A binder for this site on a LuxR-family regulatory protein from the Terrabacteria group faces a mixed chemical problem: helices carry charged side chains beside leucines, and a neighbouring loop is rich in proline and alanine. The binder here is a nanobody. Every structure and every conclusion about binding below comes from computation, not measurement.

Target sequence: MTRTGADIRALPPGADASLDRLSPREREVAALVTLGLSDREISDRLVISRRTAESHVAHILAKLGFTSRVQVAAHMTRCLEGLPKR

Starting nanobody: QVQLQESGGGLVQPGGSLRLSCAASGDVINLNIVGWYRQAPGHQRELVAVKLPSGTTAYTESVKGRFTISRDNARKMVYLQMNSLKPEDTAVYYCNAEAEVRRGSGTGAYWYWGQGTQVTVSS

Folding the sequences together gives this model.
Amino acid sequence: MTRTGADIRALPPGADASLDRLSPREREVAALVTLGLSDREISDRLVISRRTAESHVAHILAKLGFTSRVQVAAHMTRCLEGLPKR
Amino acid sequence: QVQLQESGGGLVQPGGSLRLSCAASGDVINLNIVGWYRQAPGHQRELVAVKLPSGTTAYTESVKGRFTISRDNARKMVYLQMNSLKPEDTAVYYCNAEAEVRRGSGTGAYWYWGQGTQVTVSS
């Protein structure tokens, strides 16, 4: 059973639960990683330390089971391709 | 239920401008992260622009200085102003948002996608 099992079963139509394991801040960082921003660029944009940005990236990788930033970008793109189409 | 609907696409000459709009409808409390993706025939979908709740924006390199993402929180609208358009900008553009919605006695934040709007830049 997942940590938020009830929410997963009751997902609204068109919603994607693949990023539920990430915190709100980690979701923001994941979007910037997908755009190709470095840890330094992320730290500048979010006004946080470079070490904090590195920690967010490391947590994202661990939570998603990835070893590289390229895998994060690919994952974000694949989740988007799961949307309903006409 | 929440829906995202794009509009404003069309045919434009190189050097021209278009403004894409994306309306979020349904029981939406907030739009959190908002963004625009695009997909050209034969290519993978790519993230073009993102705007964070703080107001921070970021763009893919090929559109920096030409495209501007903006939003109207009260109207639940997301926009993409596209200036100095080039043939390589031709694609279907998709609105994307993490929306906070009411669910039972609480709330949840989920990702939603629009259906896409075609932008064609041709001489």
């Amino acid at each position: 059973m997942t940590r938020t099992g009830a929410d997963i079963r009751a997902l609204p139509p068109g919603a994607d639960a693949s990023l539920d394991r990430l915190s709100p801040r980690e979701r923001e960082v994941a979007a910037l990683v997908t755009l190709g921003l470095s840890d330094r660029e992320i730290s500048d944009r979010l006004v946080i330390s470079r070490r904090t940005a590195e920690s967010h990236v490391a947590h994202i990788l661990a939570k998603l089971g990835f070893t590289s930033r390229v895998q994060v970008a690919a994952h974000m793109t694949r989740c988007l391709e799961g949307l309903p189409k006409r | 239920q929440v829906q995202l609907q794009e509009s404003g696409g069309g045919l434009v000459q190189p050097g021209g401008s278009l403004r894409l709009s994306c309306a979020a409808s349904g029981d939406v409390i907030n739009l959190n992260i908002v963004g625009w993706y695009r997909q050209a025939p034969g290519h993978q979908r790519e993230l073009v622009a993102v705007k964070l709740p703080s107001g921070t924006t970021a763009y893919t390199e090929s559109v920096k200085g030409r495209f501007t993402i903006s939003r109207d929180n009260a109207r639940k609208m997301v926009y993409l102003q596209m200036n100095s358009l080039k043939p390589e900008d031709t694609a279907v553009y998709y609105c994307n948002a993490e929306a906070e919605v009411r669910r039972g006695s609480g709330t949840g934040a989920y990702w939603y996608w629009g259906q896409g709007t075609q932008v064609t830049v041709s001489s």

Numbering runs sequentially along each chain rather than by an antibody scheme. Each step edits the parent, the best nanobody so far. Target residues are marked as such; all others are the binder's.

Problem 1. P53 in CDR2 only grazes target E28. What is the expected affinity change for P53→S?

Solution. An increase, and this becomes the parent. Serine hydrogen-bonds to target E28 through both backbone and side chain, while A109 and W111 gain contacts with target R27. Proline has neither an amide hydrogen nor a hydroxyl to offer, which may explain the gain.

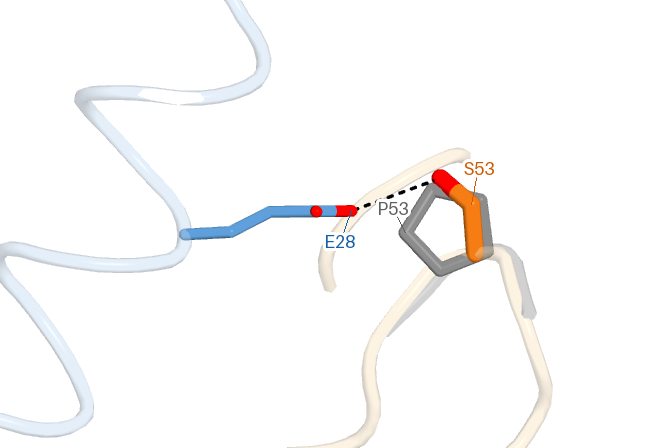
P53→S beside target E28, with the old side chain gray, the new one orange and target residues blue. The close-ups each come from a single predicted structure, whose polar contacts are dashed; the text counts only contacts that most of the models share.

Problem 2. R103 in CDR3 hydrogen-bonds to the backbone of target A10, rests on target P12 and lies near the like charge of target R9. Does R103→E weaken predicted binding?

Solution. No, it is about unchanged, and the parent stays. Glutamate makes no lasting contact. Either the arginine adds little, or relief from repulsion offsets its loss.

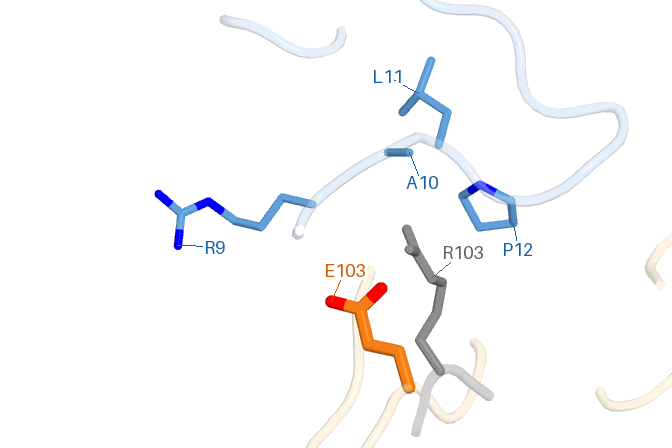
R103→E with target R9, A10, L11 and P12.

Problem 3. W111 in CDR3 lies against target D16, L19 and R27 and shares a backbone hydrogen bond with that aspartate. Does W111→F do anything to modelled binding?

Solution. Yes, it strengthens it, and the edit is kept. Phenylalanine retains the backbone bond and the packing on target L19 and R27, although S53 loses its bonds to target E28. The smaller ring may fit more comfortably.

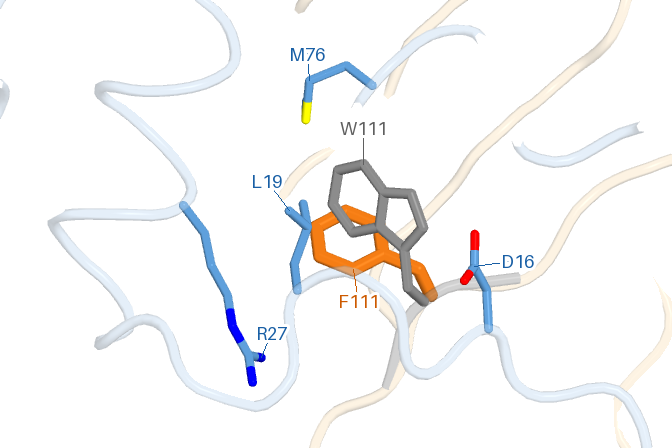
W111→F with target D16, L19, R27 and M76.

Problem 4. L52 in CDR2 sits against target E28. With L52→F, would the predicted complex be more or less stable?

Solution. Much less stable, so leucine stays. The ring reaches target A31, L32 and L46 as well as E28. Added contacts do not explain a loss; perhaps the ring is too bulky to settle here.

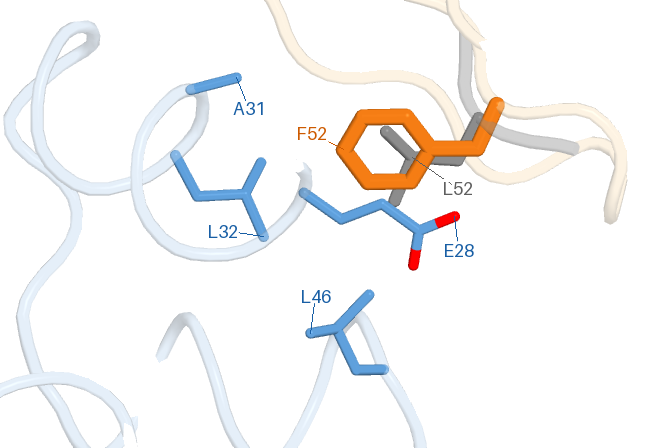
L52→F with target E28, A31, L32 and L46.

Problem 5. L52 meets target E28, and Y59, also in CDR2, brushes target L35. What affinity change is expected for L52→V with Y59→F?

Solution. A large decrease, and neither edit is kept. No reliable binding arrangement emerges. Valine may be too short to stand in for leucine, but the edits cannot be separated.

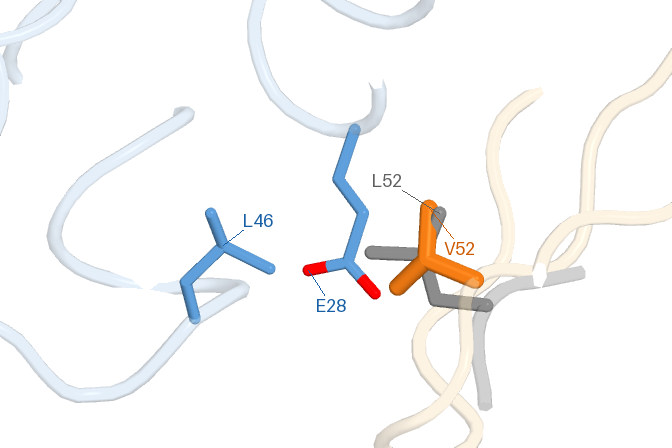
L52→V with target E28 and L46.

Problem 6. E98 in CDR3 forms a salt bridge with target R27. Does E98→L make a weaker binder in the model?

Solution. Yes, far weaker, and the parent stands. The variant cannot be placed on the target with confidence. Leucine cannot pair with arginine's charge, so the salt bridge is probably an anchor.

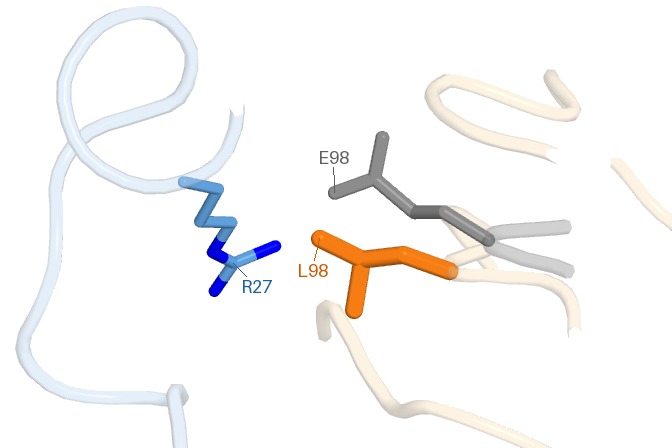
E98→L near target R27, with the variant laid onto the parent's pose.

Problem 7. Y59 makes only glancing contact with target L35. Does Y59→A affect predicted binding at all?

Solution. Not really, and it is not adopted. Alanine also just skims target L35. The ring seems dispensable, which points to L52→V as the likelier cause in step 5.

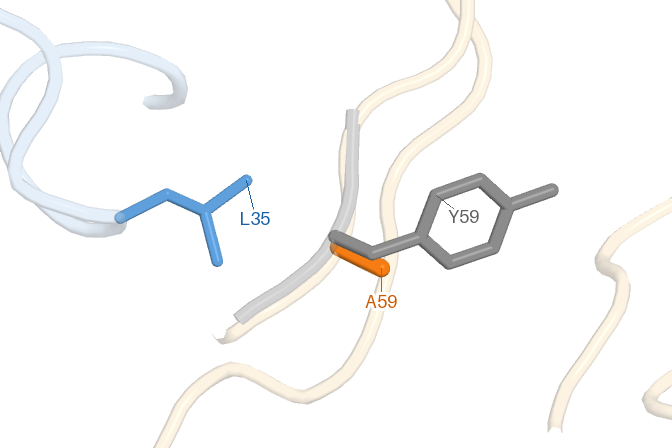
Y59→A beside target L35.

Problem 8. F111 packs against target L19 and R27 and bonds to the backbone of target D16. Would F111→N leave the modelled complex more or less stable?

Solution. Much less stable, so phenylalanine remains. The backbone bond survives, but the packing goes, as does a hydrogen bond from W113 to target D16. A small polar amide apparently cannot replace the ring's nonpolar face.

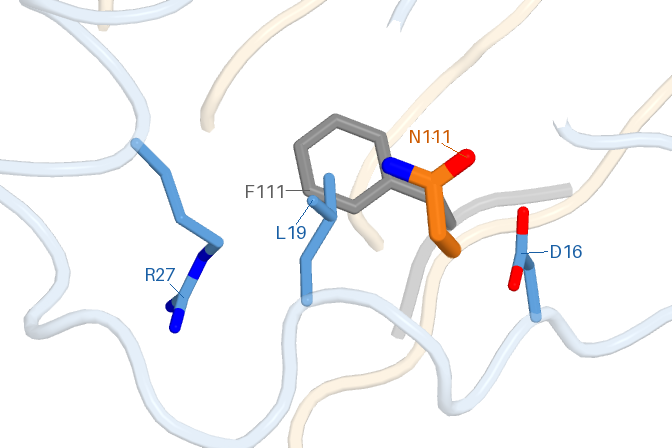
F111→N with target D16, L19 and R27.

Problem 9. I33 in CDR1 touches target R27 and E28, while Y112 in CDR3 covers target G14 and A15. What is the expected affinity change for I33→L with Y112→W?

Solution. An increase, and both edits enter the parent. Leucine touches only target R27, and S53 regains its backbone bond to target E28. Tryptophan keeps tyrosine's contacts, extends to target P12 and hydrogen-bonds to the backbone of target P13. Its broad ring plausibly suits this loop of small residues, though neither edit can be credited alone.

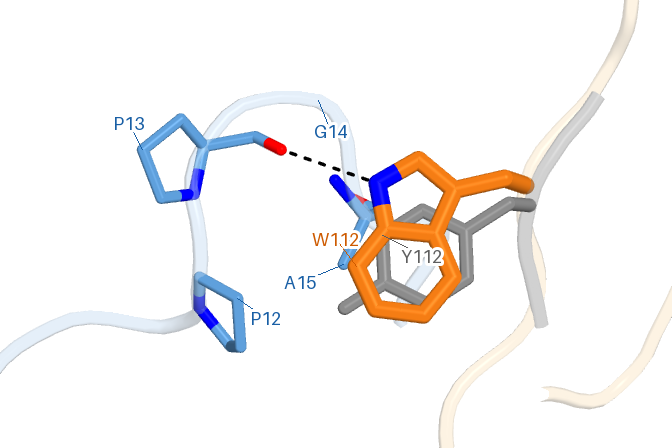
Y112→W with target P12, P13, G14 and A15.

Problem 10. R103 still bonds to the backbone of target A10 and leans on target P12. Does R103→A weaken computed binding?

Solution. No, it stays about level, and arginine is retained. Alanine holds no persistent contact. Together with step 2, this suggests that the arginine's contacts contribute little.

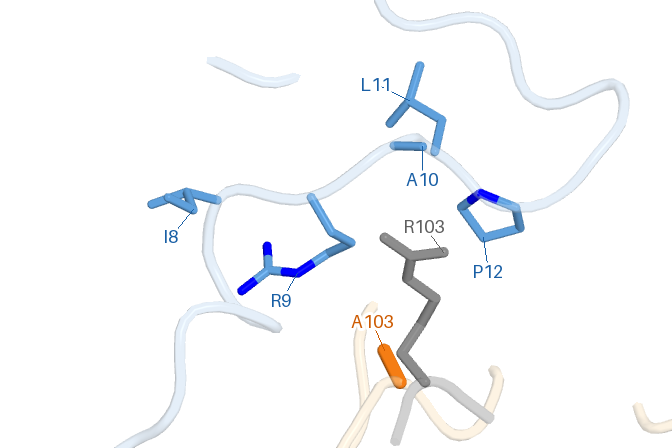
R103→A with target residues I8 through P12.

Problem 11. In the current parent, F111 keeps its backbone bond to target D16 and its packing on target L19 and R27. Does F111→N do anything to predicted binding here?

Solution. Yes, it weakens it, though less severely than before, and is dropped. Again only the backbone bond remains at this position, and Y110 slips off target A15. The ring appears to matter in both parents.

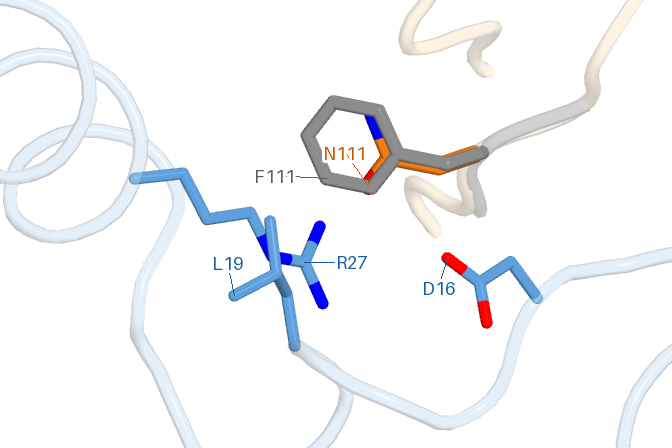
F111→N in the newer parent, with target D16, L19 and R27.

Problem 12. T57 in CDR2 hydrogen-bonds through its backbone to target R45. W112 covers target P12, G14 and A15 and bonds to the backbone of target P13. With T57→N and W112→L, would the computed complex be more or less stable?

Solution. Much less stable, and the parent is unchanged. Asparagine keeps the backbone bond, but leucine finds no stable contact and the binder shifts. Losing hold of the loop is the likelier cause, although the edits come together.

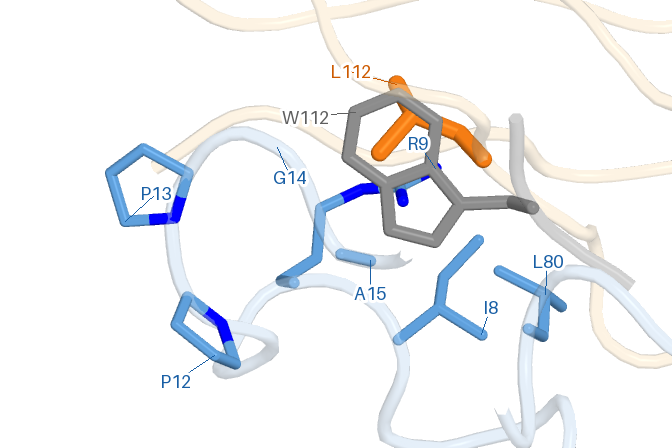
W112→L with target I8, R9, P12 through A15, and L80.

Problem 13. W112 lies along the target loop from P12 to A15. What affinity change is expected for W112→M alone?

Solution. A large decrease, so tryptophan stays. Methionine has no consistent partner, and the bonds from A109 to target R27 and from W113 to target D16 disappear. Nonpolar character seems insufficient without a flat ring.

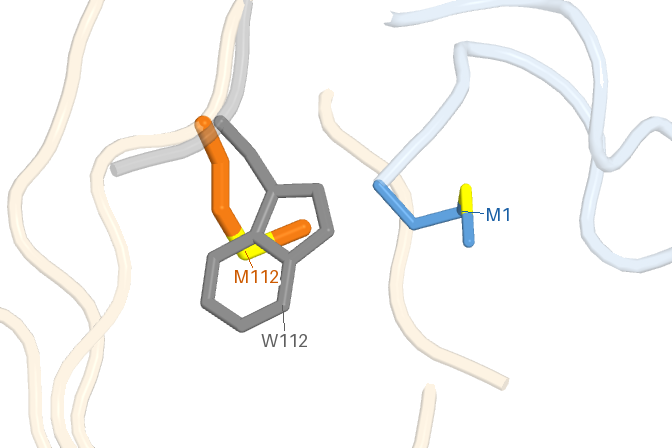
W112→M with target M1, the old binder laid onto the new pose.

Problem 14. L33 rests on target R27, and A109 in CDR3 bonds to that arginine through its backbone. Do L33→D and A109→T together weaken modelled binding?

Solution. Yes, greatly, and both are discarded. The nanobody takes a different pose, with aspartate bonding to target S68 and touching target V70, and threonine making no lasting contact. Either edit could have upset the fit around target R27.

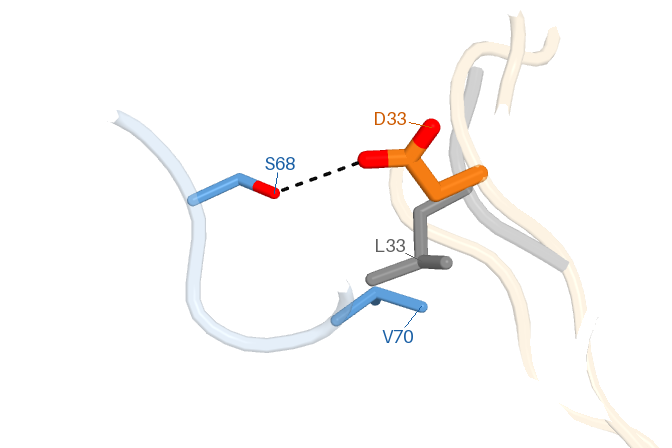
L33→D with target S68 and V70, the old binder laid onto the new pose.

Problem 15. F111 sets its ring against target L19 and R27, beside the backbone bond to target D16. Does F111→Y change predicted binding at all?

Solution. Yes, it weakens it, and is not carried forward. Tyrosine makes the same contacts, so these do not explain the drop, though Y110 loses target A15. Given tryptophan and asparagine too, the site may prefer a compact ring without polar groups.

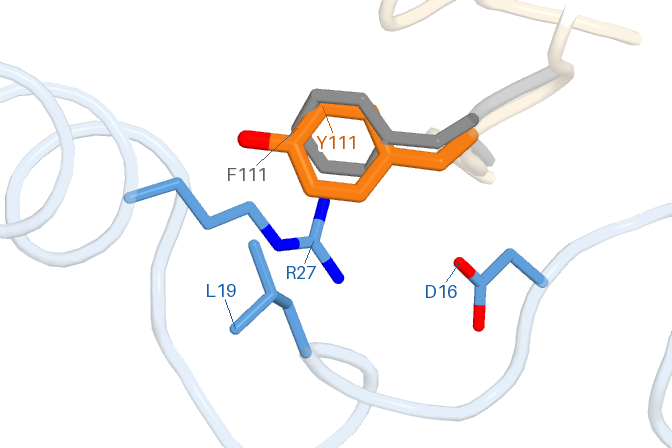
F111→Y with target D16, L19 and R27.

Problem 16. W112 offers the target loop both packing and a hydrogen bond to its P13 backbone. Would W112→N make the predicted complex more or less stable?

Solution. Much less stable, and the parent holds. Asparagine keeps no contact, the binder shifts, and Q1 and R103 also let go of the loop. Hydrogen-bonding ability evidently does not substitute for aromatic surface.

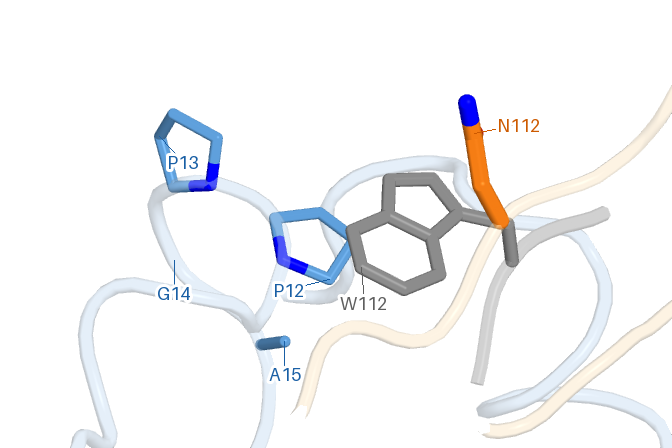
W112→N with target P12, P13, G14 and A15.

Problem 17. L52 packs against target E28, and the T57 backbone bonds to target R45. What is the expected affinity change for L52→G with T57→I?

Solution. A large decrease, so neither is kept. Isoleucine preserves the backbone bond, but glycine scarcely reaches target E28, and S53 loses its bond there. Removing the leucine probably unsettles CDR2, although T57→I may contribute.

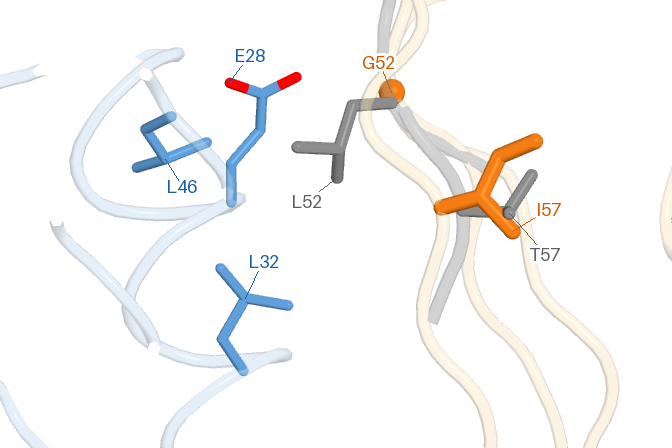
L52→G and T57→I with target E28, L32 and L46.

The best design overall comes from step 9 and carries I33→L, P53→S, W111→F and Y112→W. It is predicted to bind far better than the start, with a confidently modelled interface.

Final nanobody: QVQLQESGGGLVQPGGSLRLSCAASGDVINLNLVGWYRQAPGHQRELVAVKLSSGTTAYTESVKGRFTISRDNARKMVYLQMNSLKPEDTAVYYCNAEAEVRRGSGTGAYFWWGQGTQVTVSS

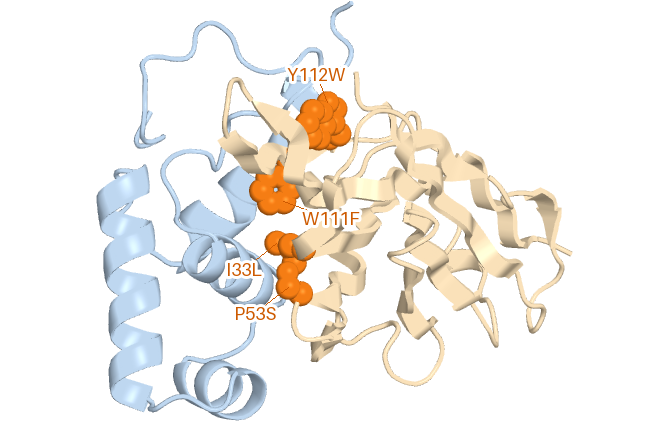
The final complex, with the target pale blue, the binder pale orange and side chains that differ from the start as orange spheres.

The predictions favor an acidic residue at binder position 98 to pair with target R27, phenylalanine at 111 against target L19 and R27, and a broad aromatic ring at 112 along the target's P12 to A15 loop. Beside target E28, they favor leucine at 52 and serine over proline at 53. Leucine at 33 is supported only in combination, while 59 and 103 tolerate the substitutions tried singly. Framework contacts, such as L47 on target L35 and W113 on target L80, go untested.

They argue against removing the charge at 98, adding polarity or bulk at 111, giving up the ring at 112, and enlarging or, less certainly, shrinking the side chain at 52.